Nanobody variants against the ParE protein

The target is the plasmid stabilization system protein ParE from Bacteroidota. The modelled binding site is a mostly helical surface with a short stretch of strand, where nonpolar side chains lie among polar and acidic ones.

Target sequence: MRLIWTEDAMNDYHHNIDFLLERWTTRIAQEFIEQVEDILELIAIFPEMYPLSNYKSVRKVVIRKQISLFYKIDGENILLLRFWNNYQNPRKLKF

Starting nanobody sequence: EVQLVESGGGVVQPGGSLRLSCAASGFTFSRTWMYWYRQAAGIERELIASISTTGGALYVDSVKGRFTISRDNSENTMYLQMNSLRAEDTGLYYCAAMLFVGGRPRLYWGQGTLVTVSS

This is the structural model for those sequences.
């Protein structure tokens, strides 16, 4: 299936790389990049592999302890909604 | 086709400065997050700095305050100004571009430029 990046997901993805670089290590930031690549390949093949979240039709996959991907299936497209970092205020999580 | 060409490496004494350049082509540079990596002998290649499409920069602690990443979107070129160089900064320096192919993030690399810091 086709992966569609929302502007929020794109910004989140890059800001998470920066967060890991600043607060952790270069190696952990590199691992995150690789983990995202692997997860997106799985989602493209098996869109329903990961469980639904508490948000209607939105699925959640934990990438790392602090970072989760939220996505939804929209026809033949997979919409990547957020790469949410739990370090942030949970009330800011919006779709 | 995507091309990234680093230049500006060389041999300097500790405390010296170098400015690296990365000339980019084959993609929309102004819409692409760019990175600098380095690789010391016997070590995996490591991310050391990032720069957003609008010039927001971030650094690992080991280079913060000494290195400055910048970009010129009109020239499709990214830079790394390296000051107060130390022996541990010796290594091969790569620029990298985060591109999205079929919606999948993929890093594209240059060939690297060698920086040697020795007394």
């Amino acid at each position: 299936m086709r992966l569609i990046w929302t502007e929020d997901a794109m910004n989140d993805y890059h800001h998470n790389i920066d967060f890991l670089l600043e607060r952790w290590t270069t190696r952990i930031a590199q691992e995150f990049i690789e983990q995202v690549e692997d997860i997106l390949e799985l989602i493209a093949i098996f869109p329903e592999m990961y469980p639904l979240s508490n948000y209607k039709s939105v699925r959640k996959v934990v990438i790392r302890k602090q970072i989760s991907l939220f996505y939804k299936i929209d026809g033949e497209n997979i919409l990547l909604l957020r790469f949410w970092n739990n370090y942030q205020n949970p009330r800011k999580l919006k779709f | 086709e995507v091309q990234l060409v680093e230049s500006g490496g060389g041999v300097v004494q500790p405390g010296g400065s170098l400015r690296l350049s990365c000339a980019a082509s084959g993609f929309t540079f102004s819409r692409t997050w760019m990175y600098w990596y380095r690789q010391a002998a016997g070590i995996e290649r490591e991310l050391i700095a990032s720069i957003s499409t609008t010039g927001g920069a971030l650094y690992v602690d080991s280079v913060k305050g000494r290195f400055t990443i910048s970009r010129d979107n009109s020239e499709n070129t990214m830079y790394l100004q390296m000051n107060s160089l130390r022996a541990e900064d010796t290594g091969l320096y790569y620029c990298a571009a985060m591109l999205f192919v079929g919606g999948r993030p993929r890093l594209y690399w240059g060939q690297g430029t060698l920086v040697t810091v020795s007394s």

The site includes target Leu3 and Trp5 in the strand and helical residues from Met10 to Glu41. The nanobody meets it with framework residues and its loops CDR1, CDR2 and CDR3. Numbering runs sequentially along each chain and follows no antibody scheme.

All structures and binding outcomes here are computational estimates, and none has been measured. Each variant is built on and compared with the template, the best design so far, which at first is the starting nanobody.

What does Phe100→Ala + Arg104→Asn do in CDR3? The binder's Phe100 rests against target Trp5, Met10, Tyr13 and His14, while its Arg104 forms a salt bridge with target Glu41. Predicted binding is greatly reduced. The variant cannot be placed reliably on the target, so its contacts are unknown. Losing the aromatic ring, the salt bridge or both could be responsible.

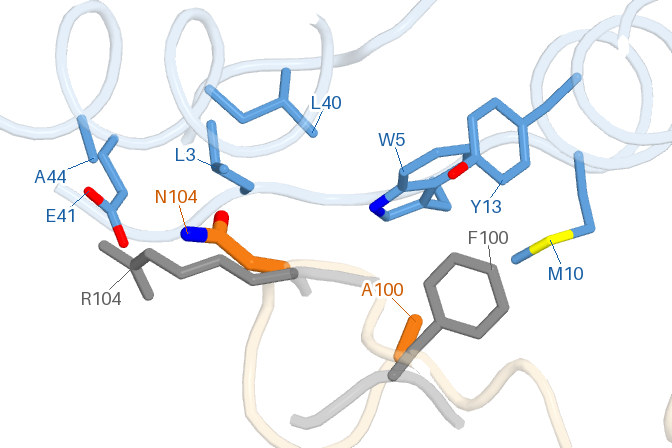
Phe100→Ala + Arg104→Asn, with old side chains in gray, new ones in orange and target residues, including Trp5, Tyr13 and Glu41, in blue. The close-ups each come from a single predicted structure, whose polar contacts are dashed; the text follows the consensus of the predictions, so the two can differ.

How does Pro105→Tyr fare? This CDR3 proline sits against target Trp5, Tyr13 and Leu40. The variant ranks far lower than the template and has no dependable bound structure. Tyrosine may be too bulky here, and it gives up the backbone restraint that proline supplies.

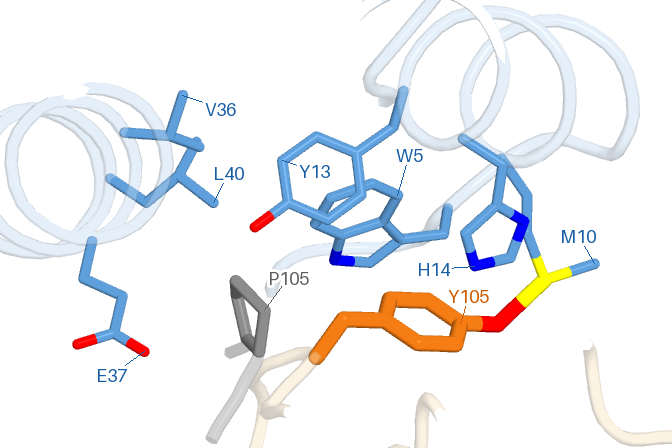
Pro105→Tyr beside target Trp5, Tyr13, Leu40 and their neighbours.

What about Pro105→Ile, at the same contact with target Trp5, Tyr13 and Leu40? Predicted binding is reduced, though less severely than with tyrosine. The bound position is again uncertain. Since isoleucine is also nonpolar, proline's compact shape or its hold on the loop probably matters beyond hydrophobicity.

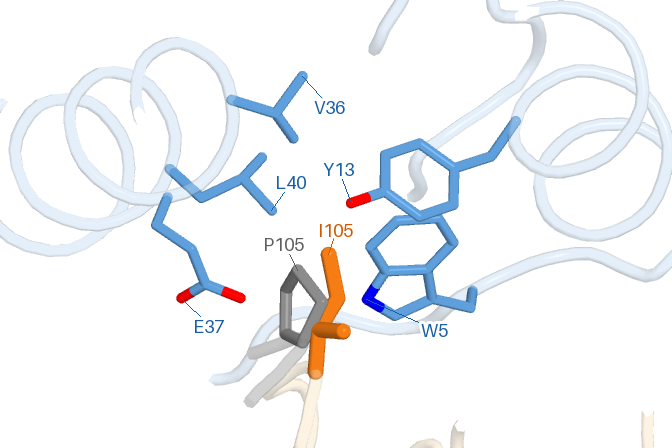
Pro105→Ile with target Trp5, Tyr13, Val36, Glu37 and Leu40.

What follows from Met98→Asp + Phe100→Tyr? In CDR3, Met98 touches target Tyr13, His14 and Ile33, adjoining the patch covered by Phe100. The pair sharply reduces predicted binding and leaves no trustworthy model of the contacts. Burying a charged aspartate in place of a nonpolar methionine is a plausible cost, but the tyrosine may contribute too.

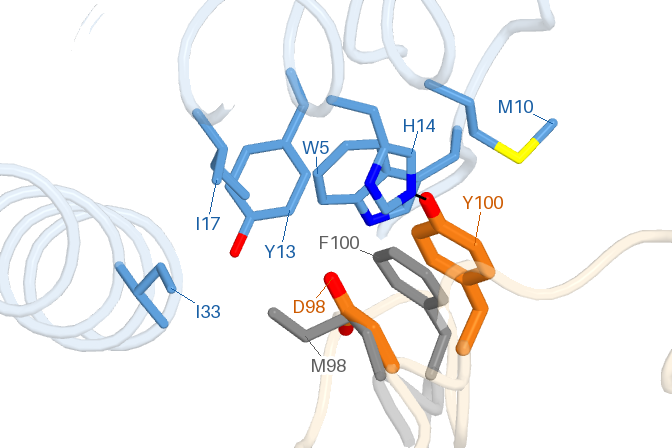
Met98→Asp + Phe100→Tyr near target Trp5, Met10, Tyr13, His14 and Ile33.

And Phe100→Tyr alone? This adds a hydroxyl to the ring that meets target Trp5, Met10, Tyr13 and His14. The variant ranks lower, with its placement unresolved. The hydroxyl may lack room or a hydrogen-bond partner in this largely nonpolar patch. The loss is smaller than for the preceding pair, which suggests that Met98→Asp carries a cost of its own.

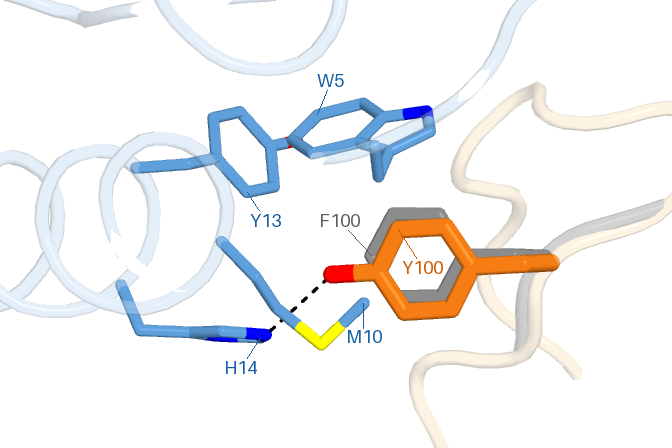
Phe100→Tyr among target Trp5, Met10, Tyr13 and His14.

Where does Trp33→Tyr + Ser50→Tyr rank? Trp33 in CDR1 lies against target His14, His15 and Asp18, and Ser50 in CDR2 hydrogen-bonds to that same aspartate. It ranks far below the template. No reliable complex emerges, but a smaller ring at 33 could cover less of the helix, and a large ring at 50 could crowd it.

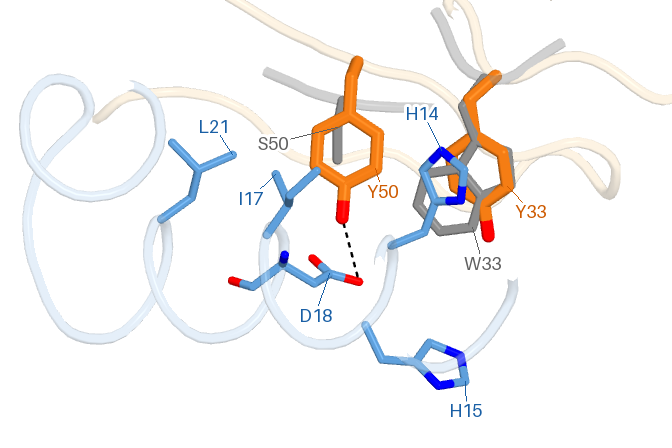
Trp33→Tyr + Ser50→Tyr next to target His14, His15, Asp18 and Leu21.

What happens with Trp33→Tyr + Arg106→Glu? Trp33 covers target His14, His15 and Asp18, whereas Arg106 in CDR3 only grazes target Glu37. Predicted binding is strongly reduced, and the new contacts cannot be read. Glutamate might be repelled by the target's nearby acids. Both variants carrying Tyr33 do badly, which casts suspicion on that mutation without isolating it.

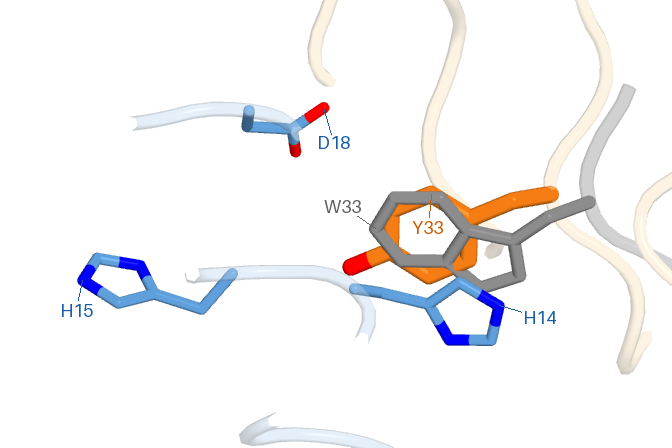
Trp33→Tyr with target His14, His15 and Asp18.

How does the template respond to Arg104→Lys? The CDR3 arginine both leans on target Glu41 and pairs with its charge. The variant ranks much lower and has no well-defined position on the target. Lysine is also positive, so charge alone appears insufficient here, although the contacts do not explain so large a loss.

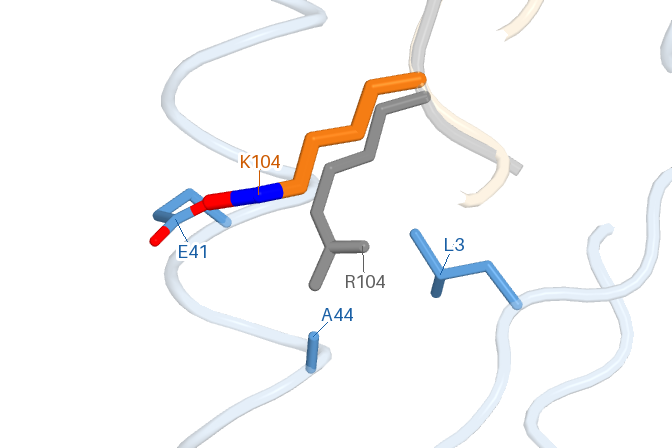
Arg104→Lys near target Leu3, Glu41 and Ala44.

What is the effect of Met98→Leu + Gly103→Gln in CDR3? Met98 contacts target Tyr13, His14 and Ile33, and Gly103 makes a backbone hydrogen bond with target Trp5. Predicted binding is reduced, with the bound arrangement left in doubt. Branched leucine may fit less well than flexible methionine, or glutamine may disfavor a backbone shape that glycine allows.

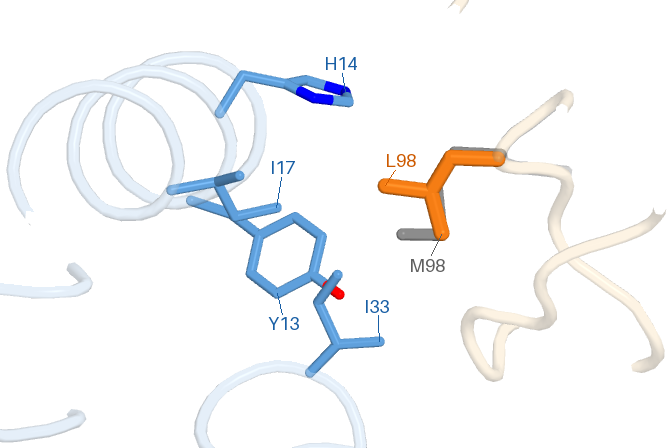
Met98→Leu beside target Tyr13, His14, Ile17 and Ile33.

What does Tyr35→Ser change? The CDR1 tyrosine hydrogen-bonds to target His14. This single mutation greatly reduces predicted binding and yields no dependable complex. Serine keeps a hydroxyl but probably cannot reach the histidine, and removing the ring may leave a gap.

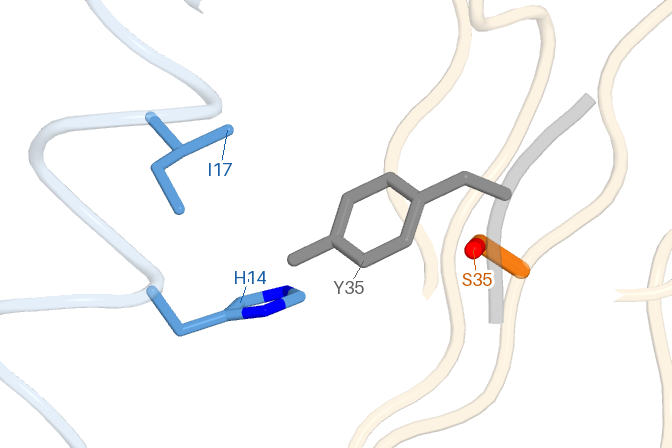
Tyr35→Ser with target His14 and Ile17.

How does Phe100→Trp + Gly102→Tyr compare? Within CDR3, Phe100 occupies the patch around target Trp5 and Tyr13, while Gly102 just brushes target Leu3. The variant ranks lower, and its contacts are uncertain. Both mutations add bulk, so crowding or an altered loop shape is plausible, but neither can be blamed individually.

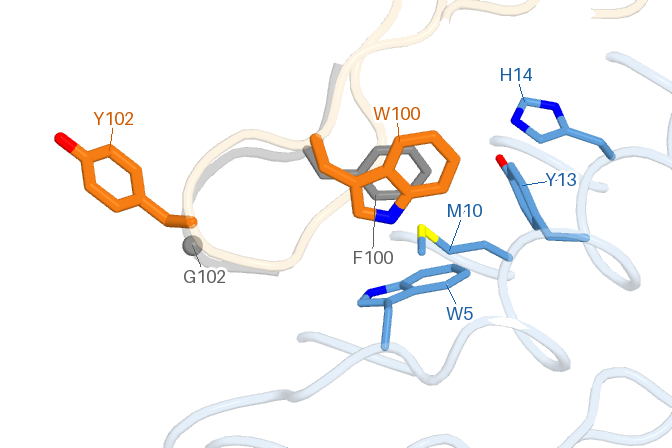
Phe100→Trp + Gly102→Tyr with target Trp5, Met10, Tyr13 and His14.

What comes of Arg104→Ile, which replaces the CDR3 salt-bridge partner of target Glu41? Predicted binding is greatly improved, and this variant becomes the template. Ile104 nestles against target Leu3, Glu37, Leu40 and Glu41. The binder's Arg106 now forms a salt bridge with Glu41, while its Leu47 loses a packing contact with target Thr26. The likely reason for the gain is that a branched nonpolar side chain suits the target's leucines, while a neighbouring arginine still satisfies the acid.

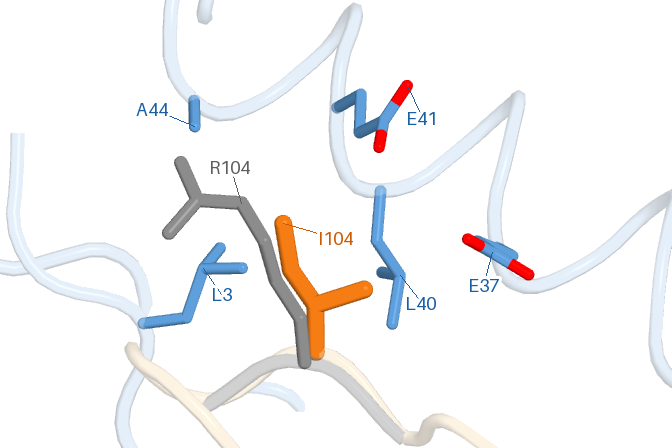
Arg104→Ile among target Leu3, Glu37, Leu40 and Glu41.

What does Leu107→Gly do on the Ile104 template? Leu107 in CDR3 rests on target Ile33. The variant ranks far lower. Gly107 makes no lasting contact with the target, and the binder's Met98 loses its contact with target Tyr13. The leucine probably both covers nonpolar surface and supports the rest of the loop.

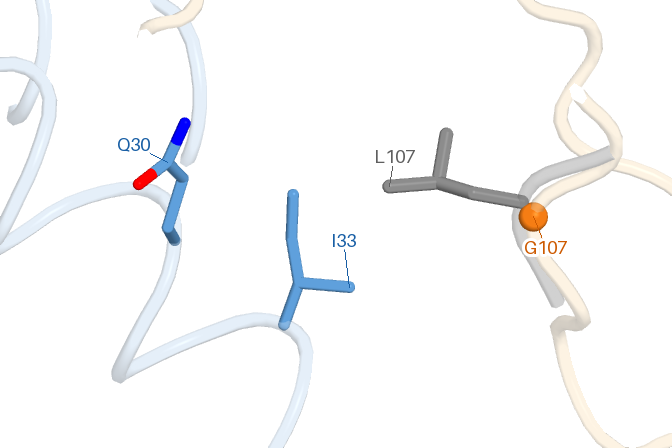
Leu107→Gly near target Gln30 and Ile33.

Where does Leu58→Gln + Met98→Trp stand? Leu58 in CDR2 touches target Asp18 and Glu22, and Met98 lies against target Tyr13, His14 and Ile33. Predicted binding is much reduced, with no reliable placement to inspect. Tryptophan may overfill the space that methionine occupies, though a cost from the glutamine cannot be excluded.

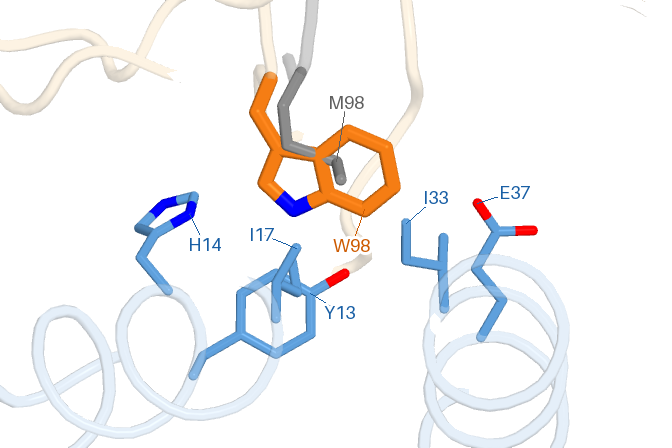
Met98→Trp with target Tyr13, His14, Ile17, Ile33 and Glu37.

How does Leu58→Ala + Ile104→Leu turn out? Leu58 meets target Asp18 and Glu22, while Ile104 meets target Leu3, Glu37, Leu40 and Glu41. The variant ranks higher, and both mutations pass into the template. Ala58 keeps the same partners, and Leu104 keeps all but Glu37. Target Glu22 gains a backbone hydrogen bond from the binder's Tyr59 and a salt bridge with its Lys64. The smaller alanine may let this region settle closer to the helix, but the gain cannot be assigned to either mutation alone.

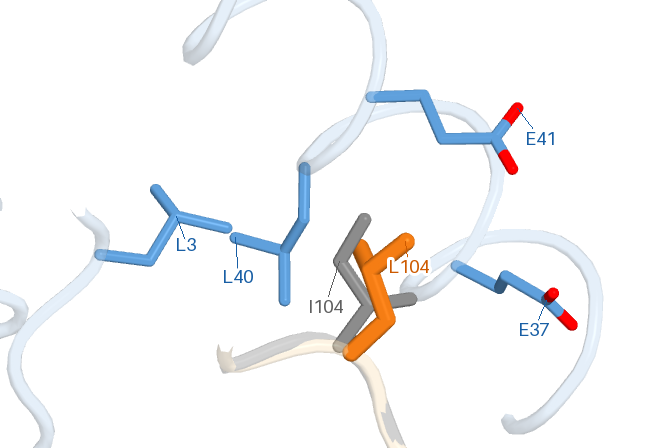
Ile104→Leu beside target Leu3, Glu37, Leu40 and Glu41.

What about Arg31→Ser + Thr32→His in CDR1? Neither original residue is in steady contact with the target. Predicted binding is essentially unchanged, and the template keeps Arg31 and Thr32. The replacements also make no lasting contact, which probably explains why they matter so little.

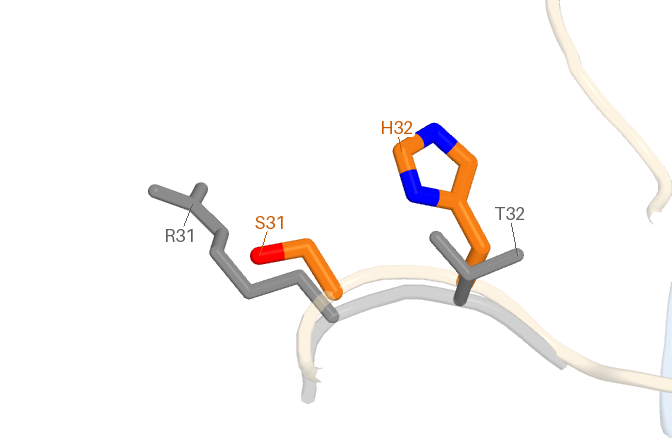
Arg31→Ser + Thr32→His, with no target residue near enough to be drawn.

What results from Ala58→Pro + Pro105→Ser? In this template, Ala58 touches target Asp18 and Glu22, and Pro105 lies against target Tyr13. The variant ranks far lower. Both positions keep those partners, and Ser105 even adds a hydrogen bond to Tyr13. Elsewhere, however, the binder's Tyr59 loses its bond to target Glu22, and its Tyr37 and Val60 no longer rest against target Gln30 and Leu21, respectively. Adding a proline to CDR2, removing one from CDR3, or both may shift how the nanobody sits.

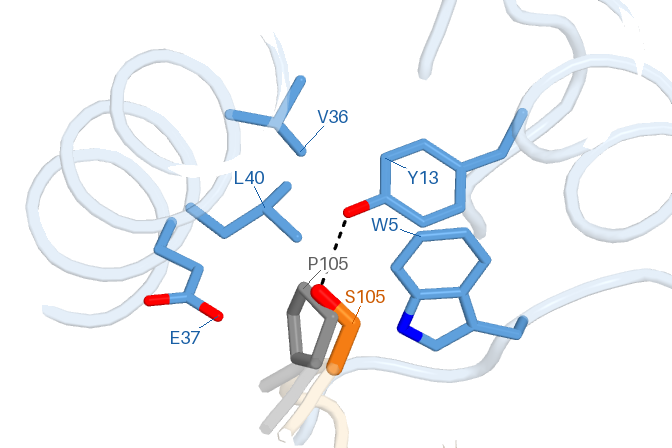
Pro105→Ser with target Trp5, Tyr13, Val36, Glu37 and Leu40.

The best design overall carries Leu58→Ala + Arg104→Leu relative to the starting nanobody. It ranks far higher than the start, and its interface is predicted with confidence.

Final nanobody sequence: EVQLVESGGGVVQPGGSLRLSCAASGFTFSRTWMYWYRQAAGIERELIASISTTGGAAYVDSVKGRFTISRDNSENTMYLQMNSLRAEDTGLYYCAAMLFVGGLPRLYWGQGTLVTVSS

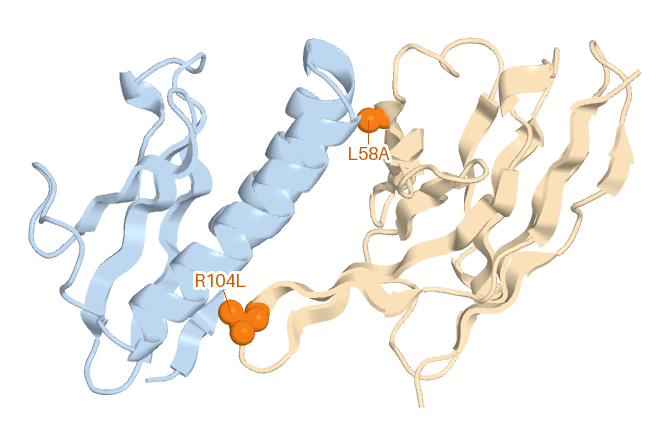
The whole final complex, with the target in pale blue, the binder in pale orange and the side chains that differ from the start as orange spheres.

What does this target want from a binder? The predictions favor a closely fitted, largely nonpolar CDR3. That means methionine at 98 against target Tyr13 and Ile33, phenylalanine at 100 against target Trp5, Met10 and Tyr13, proline at 105 against Tyr13, and leucine at 107. Position 104 does best with leucine or isoleucine reaching target Leu3 and Leu40, while the binder's Gly103 supplies a backbone hydrogen bond to Trp5.

Outside CDR3, the favored design keeps Trp33 against target His14, retains Tyr35, and uses Ser50 to hydrogen-bond to target Asp18. A small alanine at 58 accompanies polar contacts from the binder's Tyr59 and Lys64 to target Glu22. In the framework, Leu47 and Val60 cover target Leu21, Tyr37 meets target Gln30, and Glu44 pairs with target Arg27, although no variant tests these positions.

The predictions argue against lysine at 104, tyrosine at 100, tyrosine or isoleucine at 105, serine at 35 and glycine at 107. Replacing the binder's Trp33 or Met98 also looks risky, though that evidence comes from combined mutations. Overall, they favor side chains that match the shape of the nonpolar surface while preserving the polar contacts around it.